Reshaping a nanobody against a bacterial VOC family protein

The starting design is a nanobody, a single antibody domain, that sits on a patch of strands, loops and helix on a bacterial VOC family protein.

Target sequence: MRSFHHMGLPTDERQPGEEYVAETKVYVTDPRAHRYKVEYLRYEPDTPVTGPVRDLPHIAYKVDDFETAMAEGKVLLGPFNPTPGLRVVFVEIDGAVVEFMEFERDSDLPWG

Starting nanobody: EVQLVESGGGLVQAGGSLRLSCVASGIISLKYLSAWYRQPPGNERDWVATIFKDNEHYADSVKGRFTVSRDNAKNTLYLQMNSLEPEDTATYYCWDGKEDIWGQGTLVTVSS

The predicted pose of the binder on its target:
Amino acid sequence: MRSFHHMGLPTDERQPGEEYVAETKVYVTDPRAHRYKVEYLRYEPDTPVTGPVRDLPHIAYKVDDFETAMAEGKVLLGPFNPTPGLRVVFVEIDGAVVEFMEFERDSDLPWG
Amino acid sequence: EVQLVESGGGLVQAGGSLRLSCVASGIISLKYLSAWYRQPPGNERDWVATIFKDNEHYADSVKGRFTVSRDNAKNTLYLQMNSLEPEDTATYYCWDGKEDIWGQGTLVTVSS
């Protein structure tokens, strides 16, 4: 099943509470702190992330069959672990950037 | 010229091993995001394994049998395939995620 998790929004502006993700050279905010579940992403100029994942908003879903979800679109980035216990992949589906998230256990879910 | 070249495919008996290589040339760097995919005869291309920086991820069907690795000095991606089964028969493709470039593939045939 697919559960909404967050919308990712690239920005040039520093945001309160940013944390750095070295693998993708990006500062990200915790979407749980946003009333509409927005994750702001501020990429460094030399980020290895390119194309739609770098340039466009994305919508993210928690999934329980990661490989099936991954196969529904064209892989743009990943799989990778932005934090221990979480595997993600970005795919292009119908022109949209979609992130699928697999949590190792329910206690790692940001909403509860 | 910018390209990925796979090698190491061939005919092997079930239970056997092969090591595939993918050499990148031109401006392609495999050090951030690269992967192996495979296309069984008459089927769609399936994800096999990804390496992102220092993290390896595997499809469930190959976990524990296949190992992806990278030699950054040689700009080469490897796939070590052990305990091969007939269901592993496919053309194996190397993918570079930064440039979104595919190799031409190398055929692996596993006989029973």
């Amino acid at each position: 099943m697919r559960s909404f998790h967050h919308m990712g929004l690239p920005t040039d502006e520093r945001q309160p509470g940013e944390e750095y993700v070295a693998e993708t050279k990006v500062y990200v905010t915790d979407p749980r702190a946003h009333r509409y579940k927005v994750e702001y992403l501020r990429y460094e100029p030399d980020t290895p992330v390119t194309g739609p994942v770098r340039d466009l908003p994305h919508i993210a879903y928690k999934v329980d069959d990661f490989e099936t979800a991954m196969a529904e679109g064209k892989v743009l980035l990943g799989p990778f672990n932005p934090t221990p216990g979480l595997r993600v992949v970005f795919v292009e589906i119908d022109g949209a950037v979609v992130e699928f998230m697999e949590f190792e256990r329910d206690s790692d879910l940001p909403w509860g | 010229e910018v390209q990925l070249v796979e090698s190491g495919g061939g005919l092997v008996q079930a239970g056997g091993s092969l090591r595939l290589s993918c050499v990148a040339s031109g401006i392609i760097s495999l050090k951030y995001l690269s992967a192996w995919y495979r296309q069984p005869p008459g089927n769609e291309r399936d994800w096999v394994a990804t390496i992102f920086k220092d993290n390896e991820h595997y499809a469930d069907s190959v976990k524990g049998r296949f190992t992806v690795s990278r030699d950054n000095a040689k700009n080469t991606l490897y796939l070590q395939m052990n305990s091969l089964e007939p269901e592993d028969t496919a053309t194996y493709y190397c993918w570079d995620g930064k440039e979104d470039i595919w190799g031409q593939g190398t055929l692996v045939t596993v006989s029973s």

Residues are numbered sequentially along each chain, with no antibody scheme. The nanobody's CDR2 loop covers target residues Glu23, Thr24, Leu77, Pro79 to Asn81, and Arg87. CDR1 touches the target's Pro48, Leu77 and Gly78, CDR3 reaches Lys74 and Val75, and the framework leans on Glu67, Met70 and Pro79.

All structures and outcomes here are computed, and no affinity is measured. Each round makes replacements in the nanobody and compares the variant with the parent, the best design so far.

1. What does F52L+N55D do in CDR2? Result: The pair is predicted to strengthen binding greatly and becomes the parent. Leu52 keeps phenylalanine's contacts with target Leu77 and Phe80 but gives up Glu23 and Thr24. Asp55 puts a negative charge near the target's Glu23, normally a cost. Meanwhile, nanobody Tyr32 gains contact with target Leu77 and a hydrogen bond to the Glu23 backbone. The fit may have shifted, and neither replacement can take sole credit.

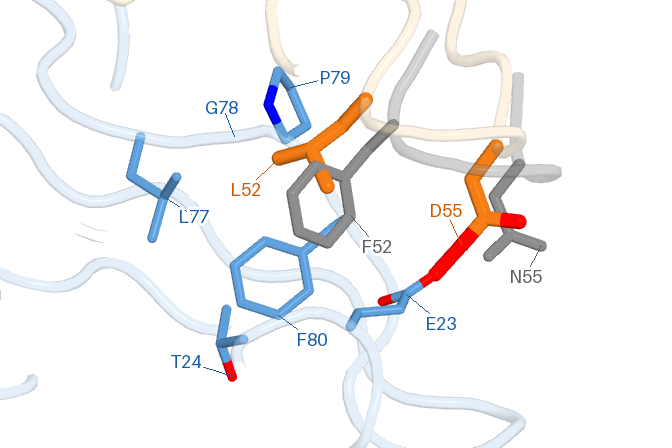
F52L+N55D near target Glu23, Leu77 and Phe80, with old side chains gray, new ones orange and target residues blue. These views use one predicted model apiece and draw its polar contacts as dashes; the text counts only contacts that most of the models share.

2. What happens when Y32F removes a hydroxyl from CDR1? Result: Predicted binding strengthens, and Phe32 is carried forward. The hydrogen bond to the target's Glu23 backbone goes, but the ring still rests on Pro48 and Leu77, and nanobody Lys53 picks up contact with Glu23. The lost bond may not have repaid the cost of taking a hydroxyl out of water.

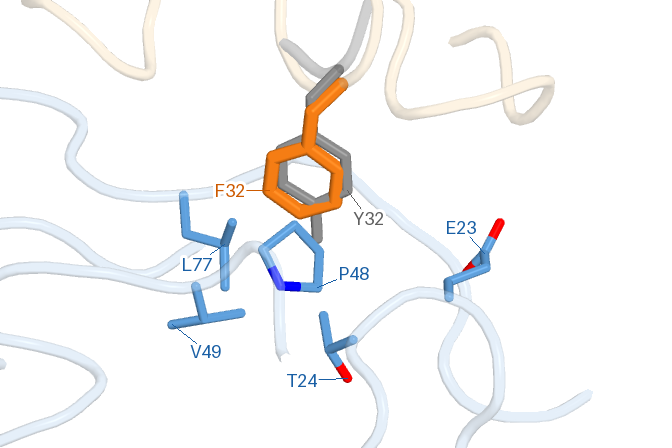
Y32F beside target Glu23, Pro48 and Leu77.

3. How does L52V+D55I fare? Result: It is predicted to weaken binding sharply, and no reliable pose emerges. In the parent, Leu52 lies against target Leu77 and Phe80, while Asp55 now touches Phe80 and hydrogen-bonds to the Asn81 backbone. Valine has less reach and isoleucine's side chain cannot hydrogen-bond, so either could contribute.

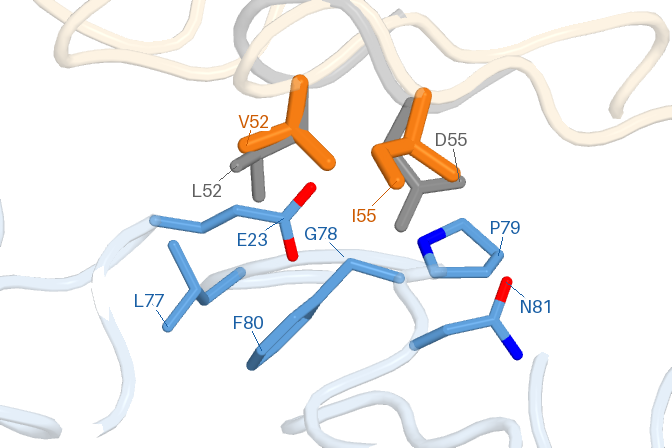
L52V+D55I laid onto the parent's pose, near target Leu77, Phe80 and Asn81.

4. What about F32L+Y58N, in CDR1 and CDR2? Result: Modelled binding is far weaker, with the nanobody's placement uncertain. Both replacements remove a ring: Phe32 sits on target Pro48 and Leu77, whereas Tyr58 only grazes Glu67 and Arg87. That makes position 32 the likelier cause, though the pair cannot be separated.

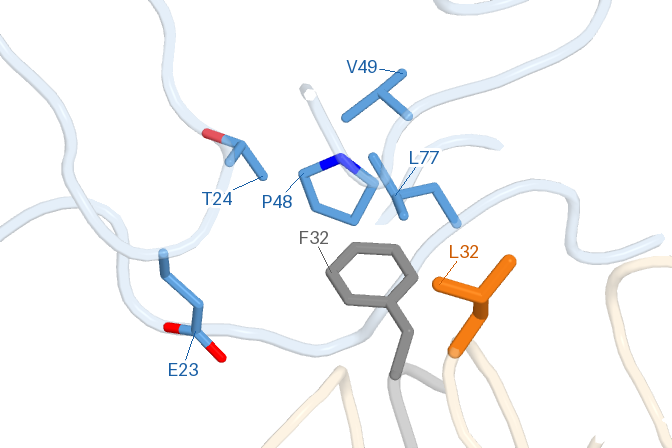
F32L near target Pro48, Val49 and Leu77.

5. What does L52Y do on its own? Result: A large loss of binding is predicted. Tyr52 holds on to target Phe80 but loses Leu77, and nanobody Asp55 loses both its Phe80 contact and its bond to the Asn81 backbone. The bigger, more polar side chain seems to disturb the surrounding loop.

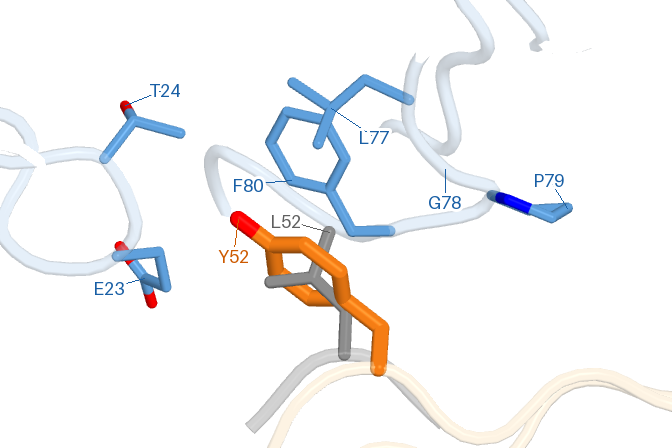
L52Y beside target Leu77 and Phe80.

6. How does a small polar side chain fare in D55S? Result: It is predicted to weaken binding greatly, leaving no dependable pose. Serine removes the like charge near target Glu23, but may be too short to reproduce aspartate's contact with Phe80 and bond to the Asn81 backbone.

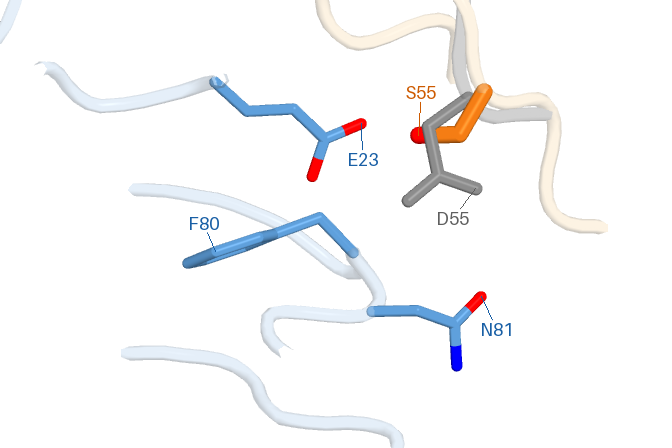
D55S laid onto the parent's pose, near target Glu23, Phe80 and Asn81.

7. And a nonpolar one, in D55L? Result: Expected binding drops steeply, and the complex cannot be modelled with confidence. Leucine branches like aspartate and might suit target Phe80, but has no oxygen to offer the Asn81 backbone. Shape alone appears insufficient.

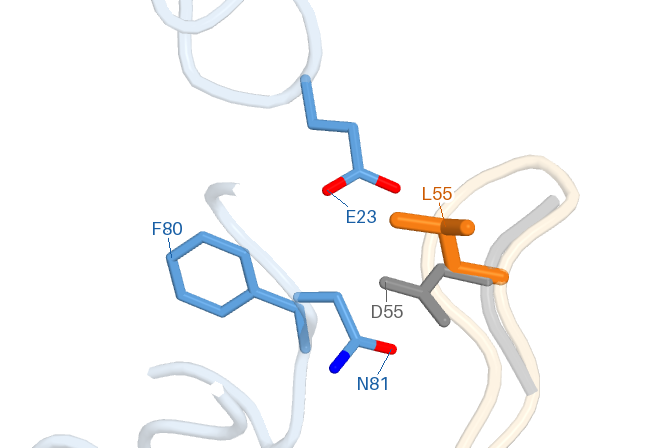
D55L overlaid on the parent's pose, by target Glu23, Phe80 and Asn81.

8. What does H57N change in CDR2? Result: It is predicted to strengthen binding, and the parent adopts it. Asn57 keeps histidine's contact with target Pro79 and its hydrogen bond to Asn81, while releasing Phe80 and Arg87. A compact amide may make that bond with less crowding, though the contacts alone do not explain the gain.

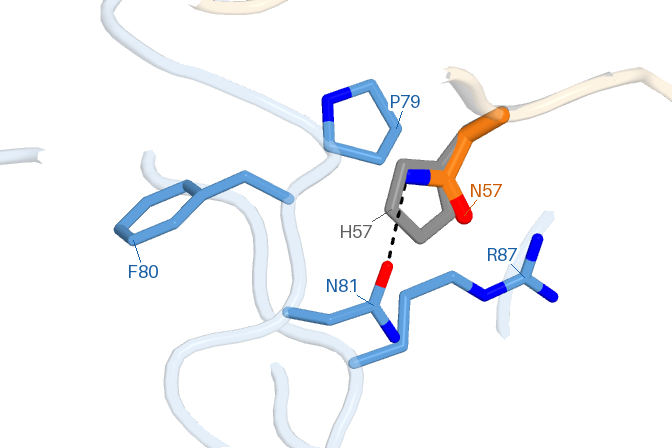
H57N among target Pro79, Phe80, Asn81 and Arg87.

9. What follows from L52F+E56T, which restores the original ring at 52? Result: The prediction is much weaker binding. Phe52 regains target Glu23 and Thr24 alongside Leu77 and Phe80, and position 56 makes no lasting contact before or after. Touching more of the target is evidently no guarantee. Together with Tyr52, this suggests that a ring fits poorly here, although Thr56 could also alter the loop.

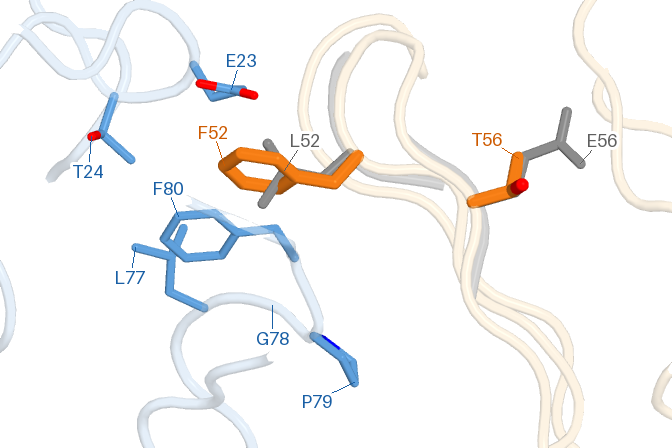
L52F+E56T near target Glu23, Thr24, Leu77 and Phe80.

10. How does L52E+D55W turn out? Result: Predicted binding falls a long way, and no trustworthy pose is found. Glutamate brings a charge to the position facing nonpolar target Leu77 and Phe80. Tryptophan puts a bulky ring where aspartate bonds to the Asn81 backbone. Either could spoil the fit.

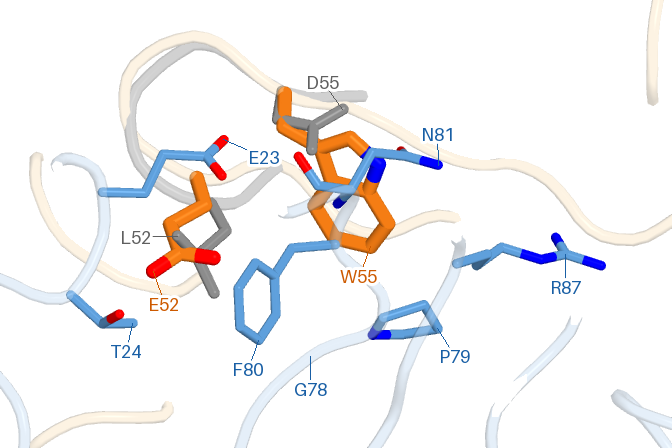
L52E+D55W laid onto the parent's pose, near target Glu23, Phe80 and Asn81.

11. What does Y58T+D100N do across CDR2 and CDR3? Result: The pair is predicted to weaken binding. Position 58 stays peripheral, brushing target Arg87 before, and Glu67 and Arg87 after. Asp100 forms a salt bridge with target Lys74, which neutral Asn100 only skims. Losing that charge pair is a plausible cause, though it is not tested alone.

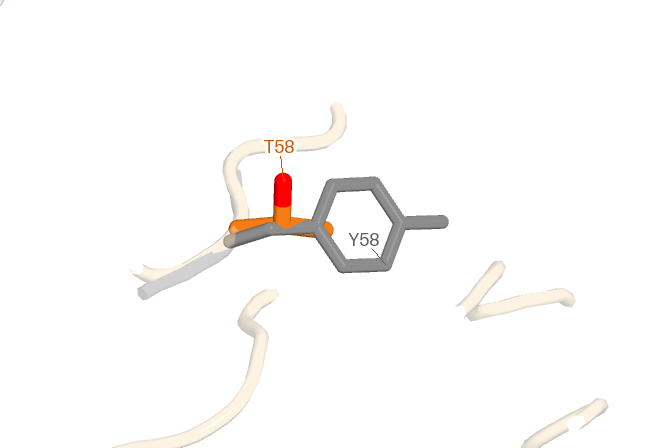
Y58T, with no target residue close enough to be drawn.

12. How does F32H, a swap of one ring for another, fare? Result: Binding is computed to be weaker. Phe32 lies against target Pro48 and Leu77, while His32 keeps only a faint touch on Pro48. Since phenylalanine also outperforms tyrosine, this patch seems to prefer a wholly nonpolar ring.

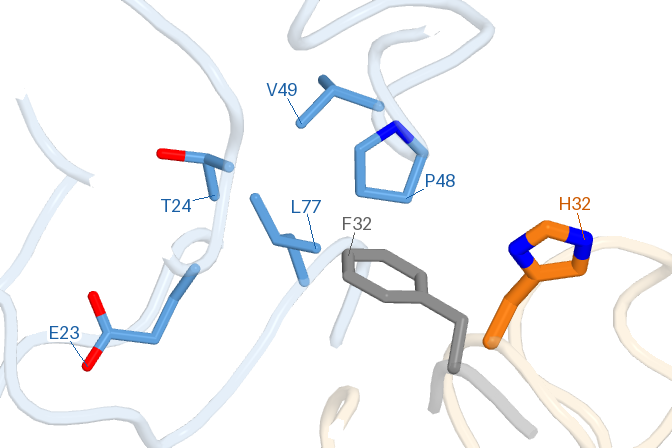
F32H beside target Pro48 and Leu77.

13. What does D55I do without a partner replacement? Result: It is predicted to weaken binding severely, with no well-defined pose. Isoleucine cannot supply aspartate's polar link to the target's Asn81 backbone. This replacement could therefore account for round 3 by itself, leaving the effect of Val52 unknown.

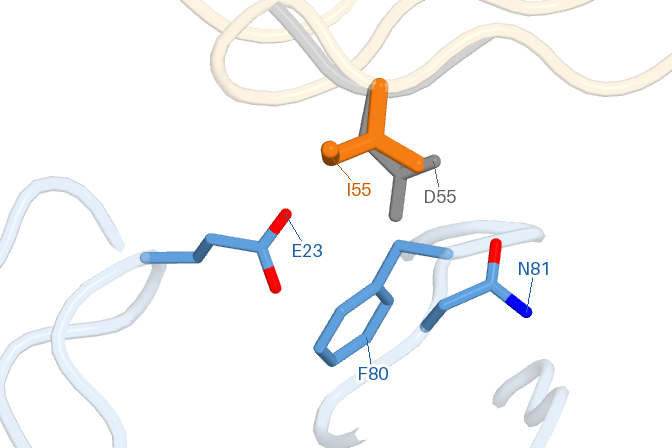
D55I laid onto the parent's pose, near target Glu23, Phe80 and Asn81.

14. What happens when K31D+K98E reverses charges in CDR1 and CDR3? Result: Predicted binding is essentially unchanged, and the parent stays. Position 31 has no consistent contact either way, and position 98 trades a light touch on target Thr50 for one on Pro48. Nanobody Asp55 gains contact with target Glu23, with no evident net benefit. Both replaced positions probably face mostly water.

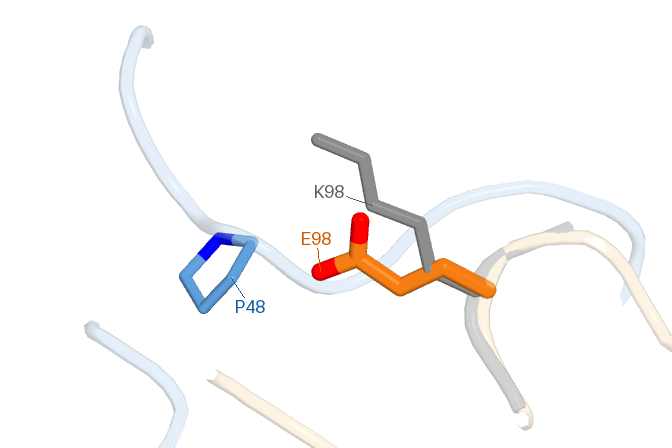
K98E near target Pro48.

15. How does T50M+K98R fare in CDR2 and CDR3? Result: Much weaker binding is expected, and the pose is left unresolved. The nanobody's Thr50 rests on target Pro79, where the longer methionine may not fit. Arginine preserves the charge at the marginal position 98, so Met50 is the stronger suspect, though it is not isolated.

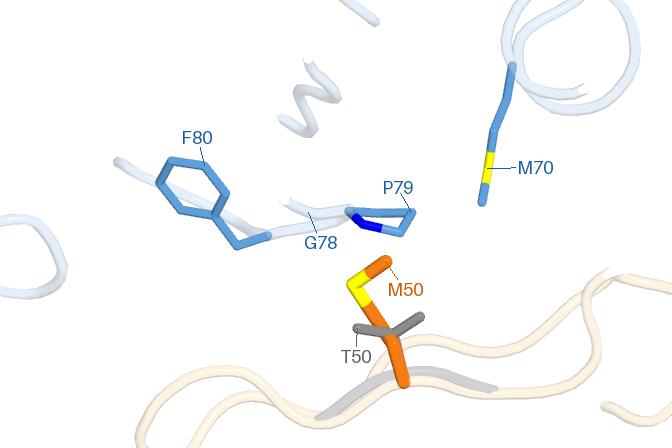
T50M laid onto the parent's pose, near target Met70, Pro79 and Phe80.

16. What does D55F do next to the target's Phe80? Result: It is predicted to weaken binding greatly, without a credible pose. Two rings could in principle stack, but phenylalanine cannot replace aspartate's hydrogen bond to the Asn81 backbone. As with the other replacements of Asp55, losing that well-placed polar group is the likely problem.

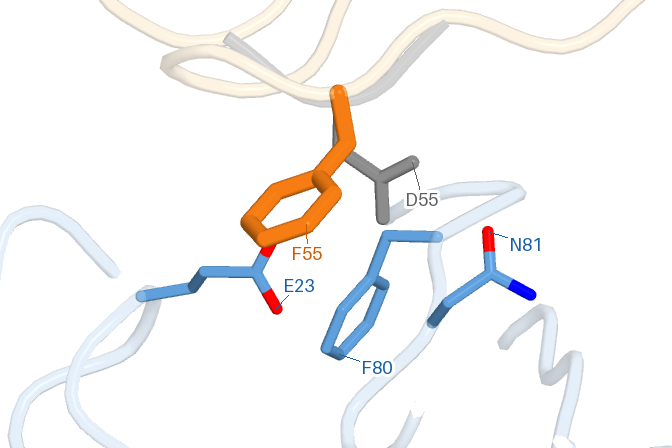
D55F overlaid on the parent's pose, by target Glu23, Phe80 and Asn81.

The best design is the round 8 variant, Y32F+F52L+N55D+H57N relative to the start. It has a confidently modelled interface and is predicted to bind far more strongly than the starting nanobody.

Final nanobody: EVQLVESGGGLVQAGGSLRLSCVASGIISLKFLSAWYRQPPGNERDWVATILKDDENYADSVKGRFTVSRDNAKNTLYLQMNSLEPEDTATYYCWDGKEDIWGQGTLVTVSS

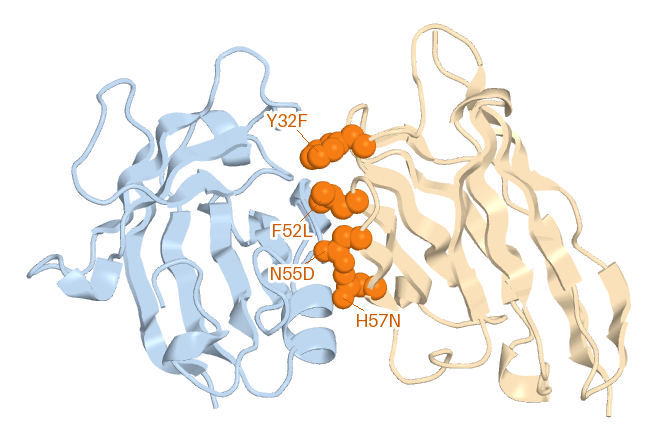
The final complex, with the target pale blue, the nanobody pale orange and side chains that differ from the start shown as orange spheres.

For this target, the predictions favor nonpolar cover over Pro48, Leu77 and Phe80, supplied by a plain aromatic ring at nanobody position 32 and a leucine at 52. Beside that patch, they favor compact hydrogen-bonding residues facing target Asn81: asparagine at 57 and aspartate at 55, despite the nearby charge of target Glu23.

Paired replacements suggest, less firmly, keeping a small residue at 50 against target Pro79 and an acid at 100 for target Lys74. Nanobody Leu33, Trp47, Lys53, Asp60 and Trp95 complete the interface but are never varied. The predictions disfavor polar rings at 32, tyrosine and probably other rings at 52, and serine or hydrophobic side chains at 55.